The target was the N-terminal SAM-like domain of a phage integrase family protein from Marinilabiliaceae, and the binder was a nanobody.

Target sequence: MRKKTSLTIVERAMVLVPEFKSRAVKLEHQVVLRGQSASTLNNYIRRIALFVIHFEKLPEQVSEDEINEYLVALARDPKAPSRSSFKHMVYGLRYYYRLLGMNKKAIALPSLKQDTKLPIVLNQQELKMLFAV

Starting nanobody: QVQLVESGGGLVQPGGSLRLSCAASGFTFSEYAMYWVRQAPGKGPEWLSHMRGPESNPKYTDSVKGRFTISRDNAKNTLYLQMNSLKPDDTAVYYCVAYEKLFPEPEYWGQGTQVTVSS

Here is the predicted structure of the unmutated complex.
């Protein structure tokens, strides 16, 4: 019963934010048009769906400050299974924004060139230092 | 160990009411989003309603909007579904489902409770 009734992550995102269905179709079309694999589609669309479940908003509707707080939460949580959650989310968001022509938002995401390590557990003082400007 | 236990199902006449409960344990309840799903015989699952961690801002599908009310009591670790104006088409097994918003996999399911609406 449960194994036949559960929703995929993408389906859950579509239930919570019905407008995400049109975005999922756009992602699928671009993966096909670029000759990319079904595995590539699964990786990117799944990351965006997780983001949508979290915010109950499309990524274009979420501010840069909210995105940064979310990315810190992914890196900080002691239950996080790996540090790659931050990195894969950034990949998925960048892919999404570029496909929508939102290159300024894609560039605003954190750089991944140096595989930046955030401490898994940050105290409040460390978080203030990280985000002080 | 995450556990979800539904209760409150039963046989009711058309136009009647039932209140379902889902008792949760094994996690910090206020940090989890919760929803109700039903599955009628021979049909696929139907997502009905959900709440994020706060006790506010419920969402509903059109088929139950206005008749069903989802609520949660974070002090009692319990999710509720008040079902009014019940119809034979509401006959199904009703499940509560929970997931952590930051890490929404895995999602956790209760065993389900049967609701039967008939004359």
């Amino acid at each position: 019963m449960r194994k036949k009734t559960s929703l995929t992550i993408v389906e859950r995102a579509m239930v919570l934010v019905p407008e995400f269905k049109s975005r999922a179709v756009k992602l699928e079309h671009q993966v096909v048009l670029r000759g990319q694999s079904a595995s590539t589609l699964n990786n990117y669309i799944r990351r965006i769906a997780l983001f949508v479940i979290h915010f109950e908003k499309l990524p274009e509707q979420v501010s840069e400050d909210e995105i940064n707080e979310y990315l810190v939460a992914l890196a900080r949580d002691p239950k996080a299974p790996s540090r790659s959650s931050f990195k894969h989310m950034v990949y998925g968001l960048r892919y999404y924004y570029r496909l929508l022509g939102m290159n300024k938002k894609a560039i605003a995401l954190p750089s991944l060139k140096q595989d930046t390590k955030l401490p898994i557990v940050l105290n409040q003082q460390e978080l203030k230092m990280l985000f002080a400007v | 160990q995450v556990q979800l236990v539904e209760s409150g199902g039963g046989l009711v006449q058309p136009g009647g009411s039932l209140r379902l409960s889902c008792a949760a344990s094994g996690f910090t309840f206020s940090e989890y989003a919760m929803y109700w799903v039903r599955q009628a015989p021979g049909k696929g699952p139907e997502w009905l309603s959900h709440m994020r961690g706060p006790e506010s801002n419920p969402k509903y599908t059109d088929s139950v909007k206005g008749r069903f009310t989802i609520s949660r009591d974070n002090a009692k670790n319990t999710l509720y579904l008040q079902m009014n104006s019940l119809k034979p088409d509401d006959t199904a097994v009703y499940y509560c489902v929970a997931y952590e918003k930051l890490f929404p996999e895995p999602e956790y399911w209760g065993q389900g409770t049967q609701v039967t609406v008939s004359s």

The site was a largely helical surface. Its hydrophobic side chains, including Ile9, Val15, Leu16, Leu50, Ile53, Tyr70 and Leu74, lay among charged ones such as Arg12, Arg46, Glu56, Asp77 and Lys79. The nanobody met it with CDR3, CDR2 and part of the framework. Residues are numbered sequentially along each chain, rather than by an antibody scheme. All structures and changes in binding here were computed, not measured.

Each variant was built on the best design so far, called the baseline, and compared with it.

## Variant 1: Glu31Asp

Glu31, in the binder's CDR1, had no steady contact with the target. Shortening it to aspartate likely made the binder neither tighter nor looser. Asp31 also stayed clear of the target, so little seemed to depend on this acid's length. The starting design remained the baseline.

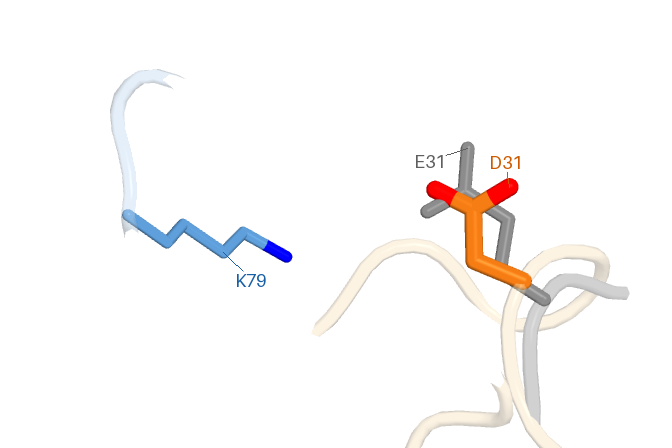
Glu31Asp near target Lys79, with the old side chain gray, the new one orange and target residues blue. Dashes in these pictures mark polar contacts in a single prediction; the discussion ignores those that don't recur across predictions.

## Variant 2: Glu105Gln

In CDR3, Glu105 rested against target Ile9 and formed a salt bridge with target Arg46. With Glu105Gln, the binder was predicted to hold the target just as firmly. Glutamine kept the Ile9 contact and gave up the bridge, while binder Glu107 gained a hydrogen bond to target Ser6. The bridge was apparently dispensable or compensated for, and the baseline stood.

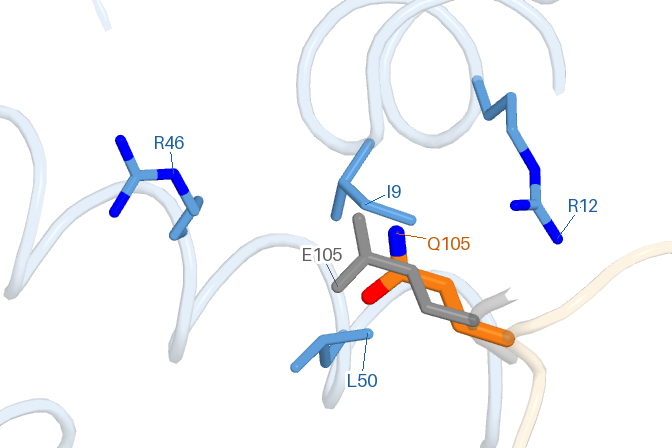
Glu105Gln with target Ile9, Arg12, Arg46 and Leu50.

## Variant 3: Glu100Tyr and Pro104Arg

Both changes lay in CDR3. Glu100 paired with target Lys79 but sat near the like-charged Asp77. Pro104 lay against target Leu50 and Ile53, its backbone hydrogen-bonded to Arg12. With the pair, computed binding came out weaker than for the baseline, and both were dropped.

Tyr100 hydrogen-bonded to Asp77 and leaned on Lys79. Arg104 lost the proline's contacts and brought a positive charge close to target Arg46. Trading a hydrophobic fit for repulsion was a plausible cause, although neither change was tested alone.

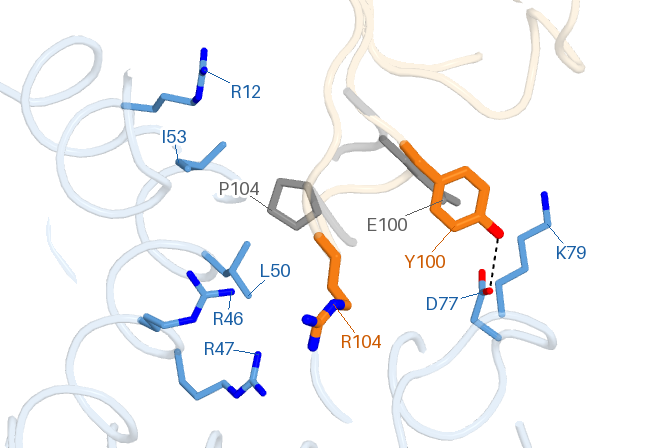
Pro104Arg and Glu100Tyr with target Arg12, Arg46, Leu50, Ile53, Asp77 and Lys79.

## Variant 4: Leu102Tyr

Leu102 of CDR3 nestled among target Tyr70, Ala73, Leu74 and Asp77. With Leu102Tyr, predicted affinity worsened sharply, and leucine was kept. The variant could not be placed reliably on the target, so there were no new contacts to read. A long, rigid phenol was probably too much for a space that suited leucine.

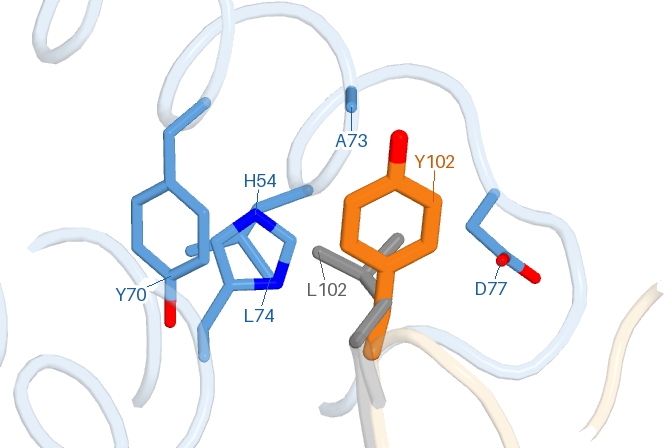
Leu102Tyr with target His54, Tyr70, Ala73, Leu74 and Asp77.

## Variant 5: Tyr99Gln

The ring of Tyr99, in CDR3, lay against target Arg12 and Ile53. The modelling suggested that Tyr99Gln did not affect recognition of the target. Gln99 hydrogen-bonded to Arg12 and no longer reached Ile53, and binder Trp47 and His50 slipped off target Val15 and Leu16. The new polar bond may have offset the lost packing. Tyrosine stayed in the baseline.

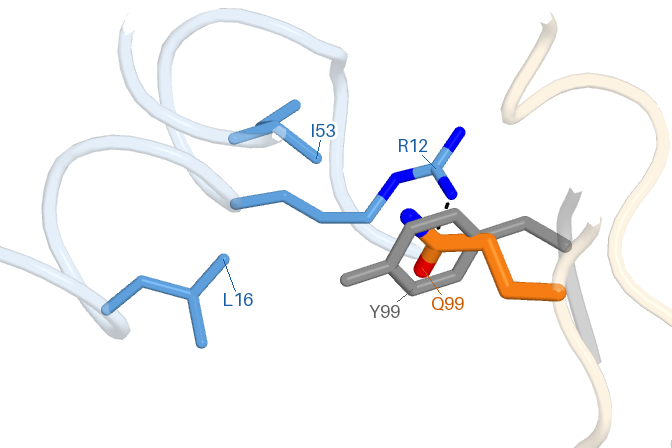
Tyr99Gln with target Arg12, Leu16 and Ile53.

## Variant 6: Met34Ala and Glu100Asp

Met34, in CDR1, made no lasting target contact, while CDR3's Glu100 sat between target Lys79 and Asp77. Together, Met34Ala and Glu100Asp gave a better binder in the prediction, and this became the baseline.

Asp100 kept the Lys79 salt bridge without crowding Asp77, and binder Phe103 extended its contacts to target Lys79 and Pro81. Ala34 stayed away from the target. The shorter acid may have eased repulsion, or the alanine may have let the loops settle differently; their effects could not be separated.

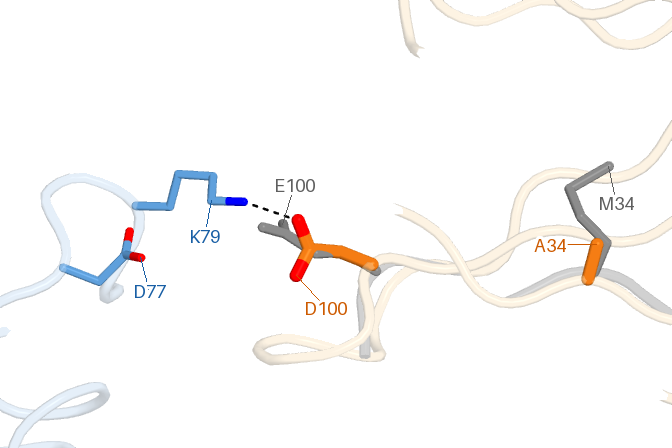
Glu100Asp and Met34Ala with target Asp77 and Lys79.

## Variant 7: Pro54Asp and Lys101Ser

Pro54, in CDR2, had no regular partner on the target, and Lys101, in CDR3, hydrogen-bonded through its backbone to target His54. These changes likely made the binder much looser than the baseline, and neither was retained. No dependable arrangement of the complex emerged. Serine could in principle make the same backbone bond, so altered loop shape was a possibility, but either change could have been responsible.

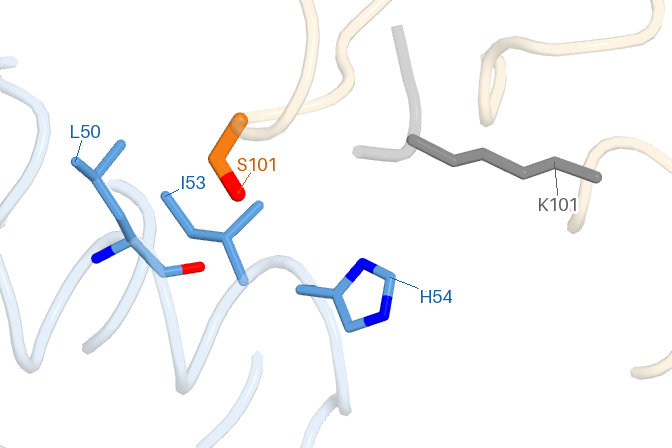
Lys101Ser, laid onto the earlier design's pose, with target Leu50, Ile53 and His54.

## Variant 8: Glu55Asp

Glu55 of CDR2 did not engage the target in any sustained way. With Glu55Asp, the modelled binder held on about as firmly as before. Aspartate found no partner either, as might be expected for a conservative swap away from the contact surface. The baseline was unchanged.

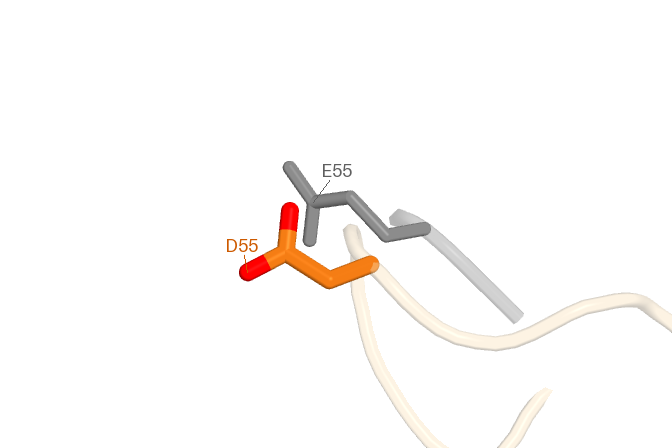
Glu55Asp, with no target residue close enough to be drawn.

## Variant 9: Glu105Arg

In this baseline, CDR3's Glu105 touched target Ile9 and Leu50 and paired with Arg46. With Glu105Arg, predicted binding came out weaker, so glutamate stayed. Arginine kept only the Ile9 contact. Since neutral glutamine had lost the salt bridge harmlessly, the likelier trouble was a bulky positive side chain near the target's own arginines, perhaps along with the lost Leu50 contact.

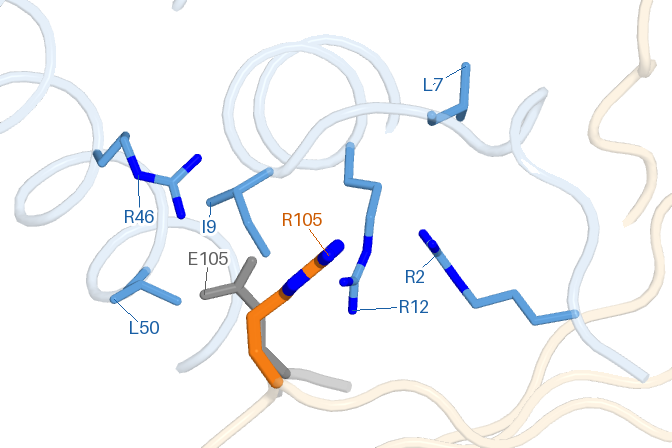
Glu105Arg with target Arg2, Leu7, Ile9, Arg12, Arg46 and Leu50.

## Variant 10: Lys59Met

Lys59, in CDR2, formed a salt bridge with target Glu56. After Lys59Met, computed affinity was maintained. Methionine settled against target Leu16 instead, apparently exchanging a charge pair for a hydrophobic contact of similar worth. The change was not carried forward.

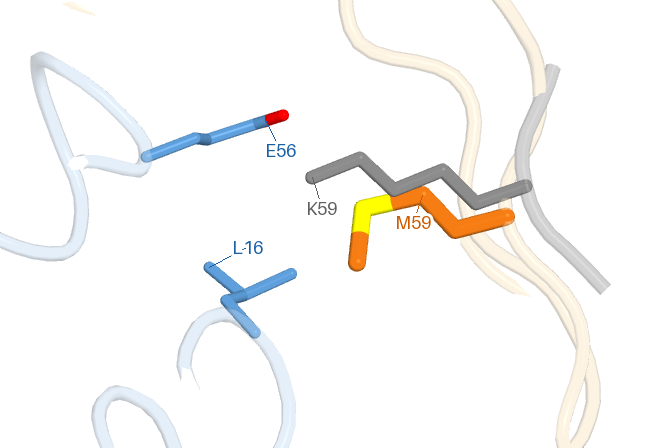
Lys59Met with target Leu16 and Glu56.

## Variant 11: Gly53Ser and Asp100Glu

Gly53, in CDR2, had no steady target contact, and CDR3's Asp100 paired with target Lys79. The model suggested that these changes left recognition about the same, and the baseline held.

Ser53 found no partner, and the restored Glu100 still bridged to Lys79. Binder Arg52 lost its salt bridge to target Glu56, while binder Lys59 gained a hydrogen bond to the backbone of target Leu16. Either acid seemed workable at position 100, a further reason not to credit aspartate alone for the earlier gain.

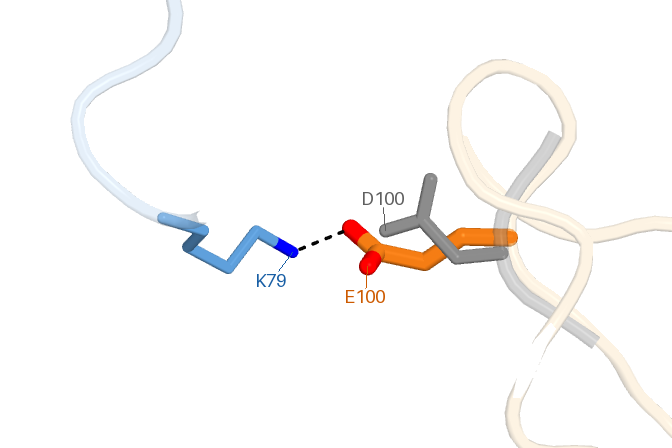
Asp100Glu with target Lys79.

## Variant 12: Leu102His

CDR3's Leu102 still sat among target Tyr70, Ala73, Leu74 and Asp77. Leu102His gave a far worse binder by prediction and was discarded. As with tyrosine, the calculation settled on no trustworthy complex. Histidine is the smaller of the two, so size alone was an unlikely explanation; this spot seemed to prefer a branched aliphatic side chain to a flat ring with polar atoms.

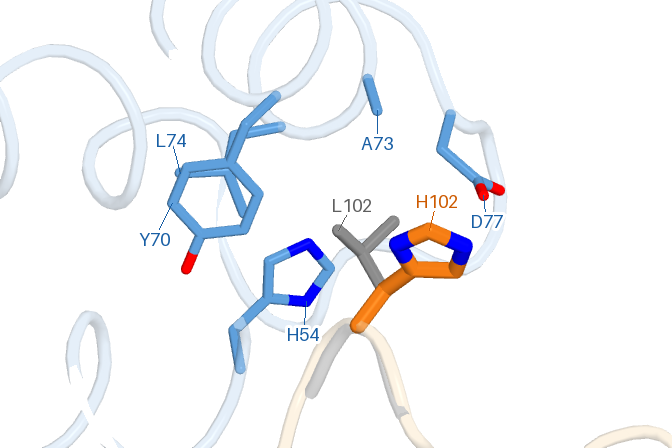
Leu102His with target His54, Tyr70, Ala73, Leu74 and Asp77.

## Variant 13: Gly53Asp

This change returned, on its own, to the non-contacting Gly53 of CDR2. Gly53Asp likely made the binder tighter, and it entered the baseline. Yet Asp53 had no steady target partner, binder His50 lost its hydrogen bond to target Glu56, and binder Arg52 lost its packing against target His54. The contacts did not explain the gain. Long-range attraction to this basic target was one possibility, and would fit the absence of a gain in the variant carrying neutral serine.

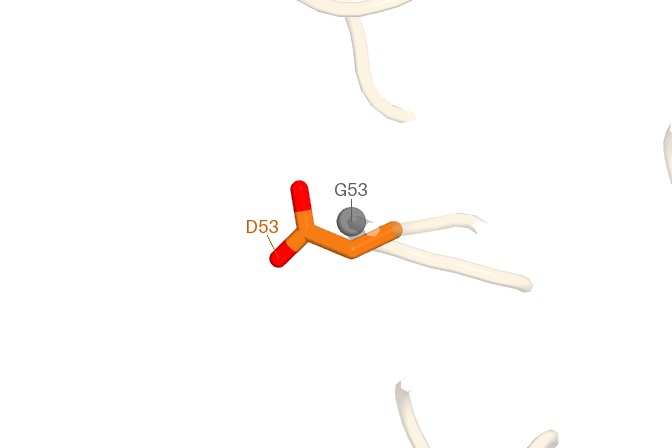
Gly53Asp, with no target residue near enough to be shown.

## Variant 14: Pro106Ile

Pro106, in CDR3, made no consistent contact with the target. With Pro106Ile, the binder was predicted to hold the target more firmly, and this became the baseline.

Ile106 only grazed target Lys79, but contacts elsewhere shifted. Binder Glu105 left target Ile9 and Arg46 and met Pro81, while framework Trp47 reached target Leu7. Removing the proline's backbone constraint may have let CDR3 seat itself better, even without the Arg46 salt bridge.

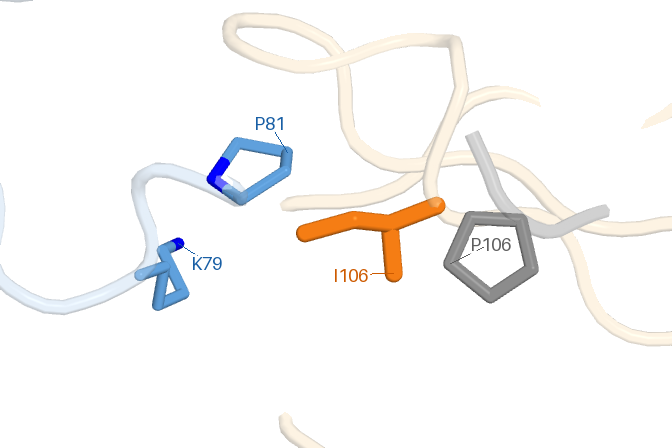
Pro106Ile with target Lys79 and Pro81.

## Variant 15: Tyr99Met

CDR3's Tyr99 still lay against target Arg12 and Ile53. With Tyr99Met, computed binding came out far weaker than for the baseline, and tyrosine was kept.

Met99 touched only Arg12. In CDR2, His50 and Lys59 lost their contacts with target Leu16, and Arg52 lost its salt bridge to target Glu56, although His50 regained its bond there. Glutamine had also given up Ile53 without penalty, so that loss alone was not the explanation. Methionine may have lacked both tyrosine's broad face and glutamine's hydrogen bond to Arg12, though the baselines differed.

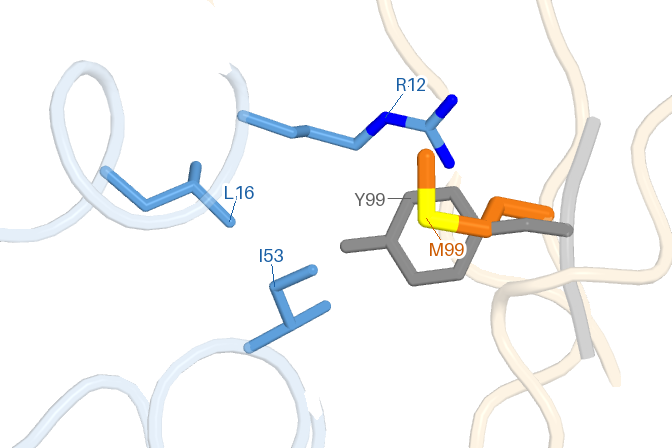
Tyr99Met with target Arg12, Leu16 and Ile53.

## The final design and its site

The best design was variant 14, carrying Met34Ala, Gly53Asp, Glu100Asp and Pro106Ile. It was predicted to bind far better than the starting nanobody, with a confidently modelled interface.

Final sequence: QVQLVESGGGLVQPGGSLRLSCAASGFTFSEYAAYWVRQAPGKGPEWLSHMRDPESNPKYTDSVKGRFTISRDNAKNTLYLQMNSLKPDDTAVYYCVAYDKLFPEIEYWGQGTQVTVSS

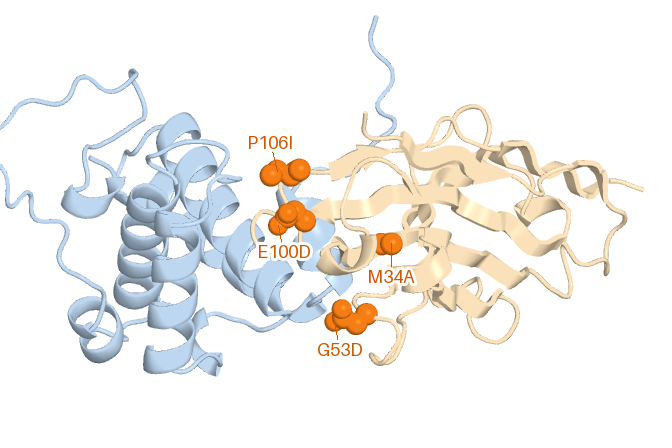
The final complex, with the target pale blue, the binder pale orange and side chains differing from the start as orange spheres.

The predictions favored a hydrophobic stretch of CDR3 at the heart of the interface: Leu102 among target Tyr70, Ala73 and Leu74, Phe103 across Leu74, Ala80 and Pro81, and Pro104 against Leu50 and Ile53. Beside it, binder position 99 suited tyrosine, or a glutamine able to bond to target Arg12.

Around this core, the favored design matched the target's charges, with binder Glu31 and Asp100 meeting Lys79, Glu107 meeting Arg12, and Arg52 and Lys59 meeting Glu56. Some bridges were expendable, as binder positions 59 and 105 accepted neutral replacements. The predictions also favored aspartate at binder position 53 and isoleucine at 106, both with little or no direct contact.

They disfavored polar rings at binder position 102, methionine at 99 and arginine near the target's basic patch, clearly at 105 and possibly at 104. Binder Pro54 and Lys101, changed only together, looked safest left alone.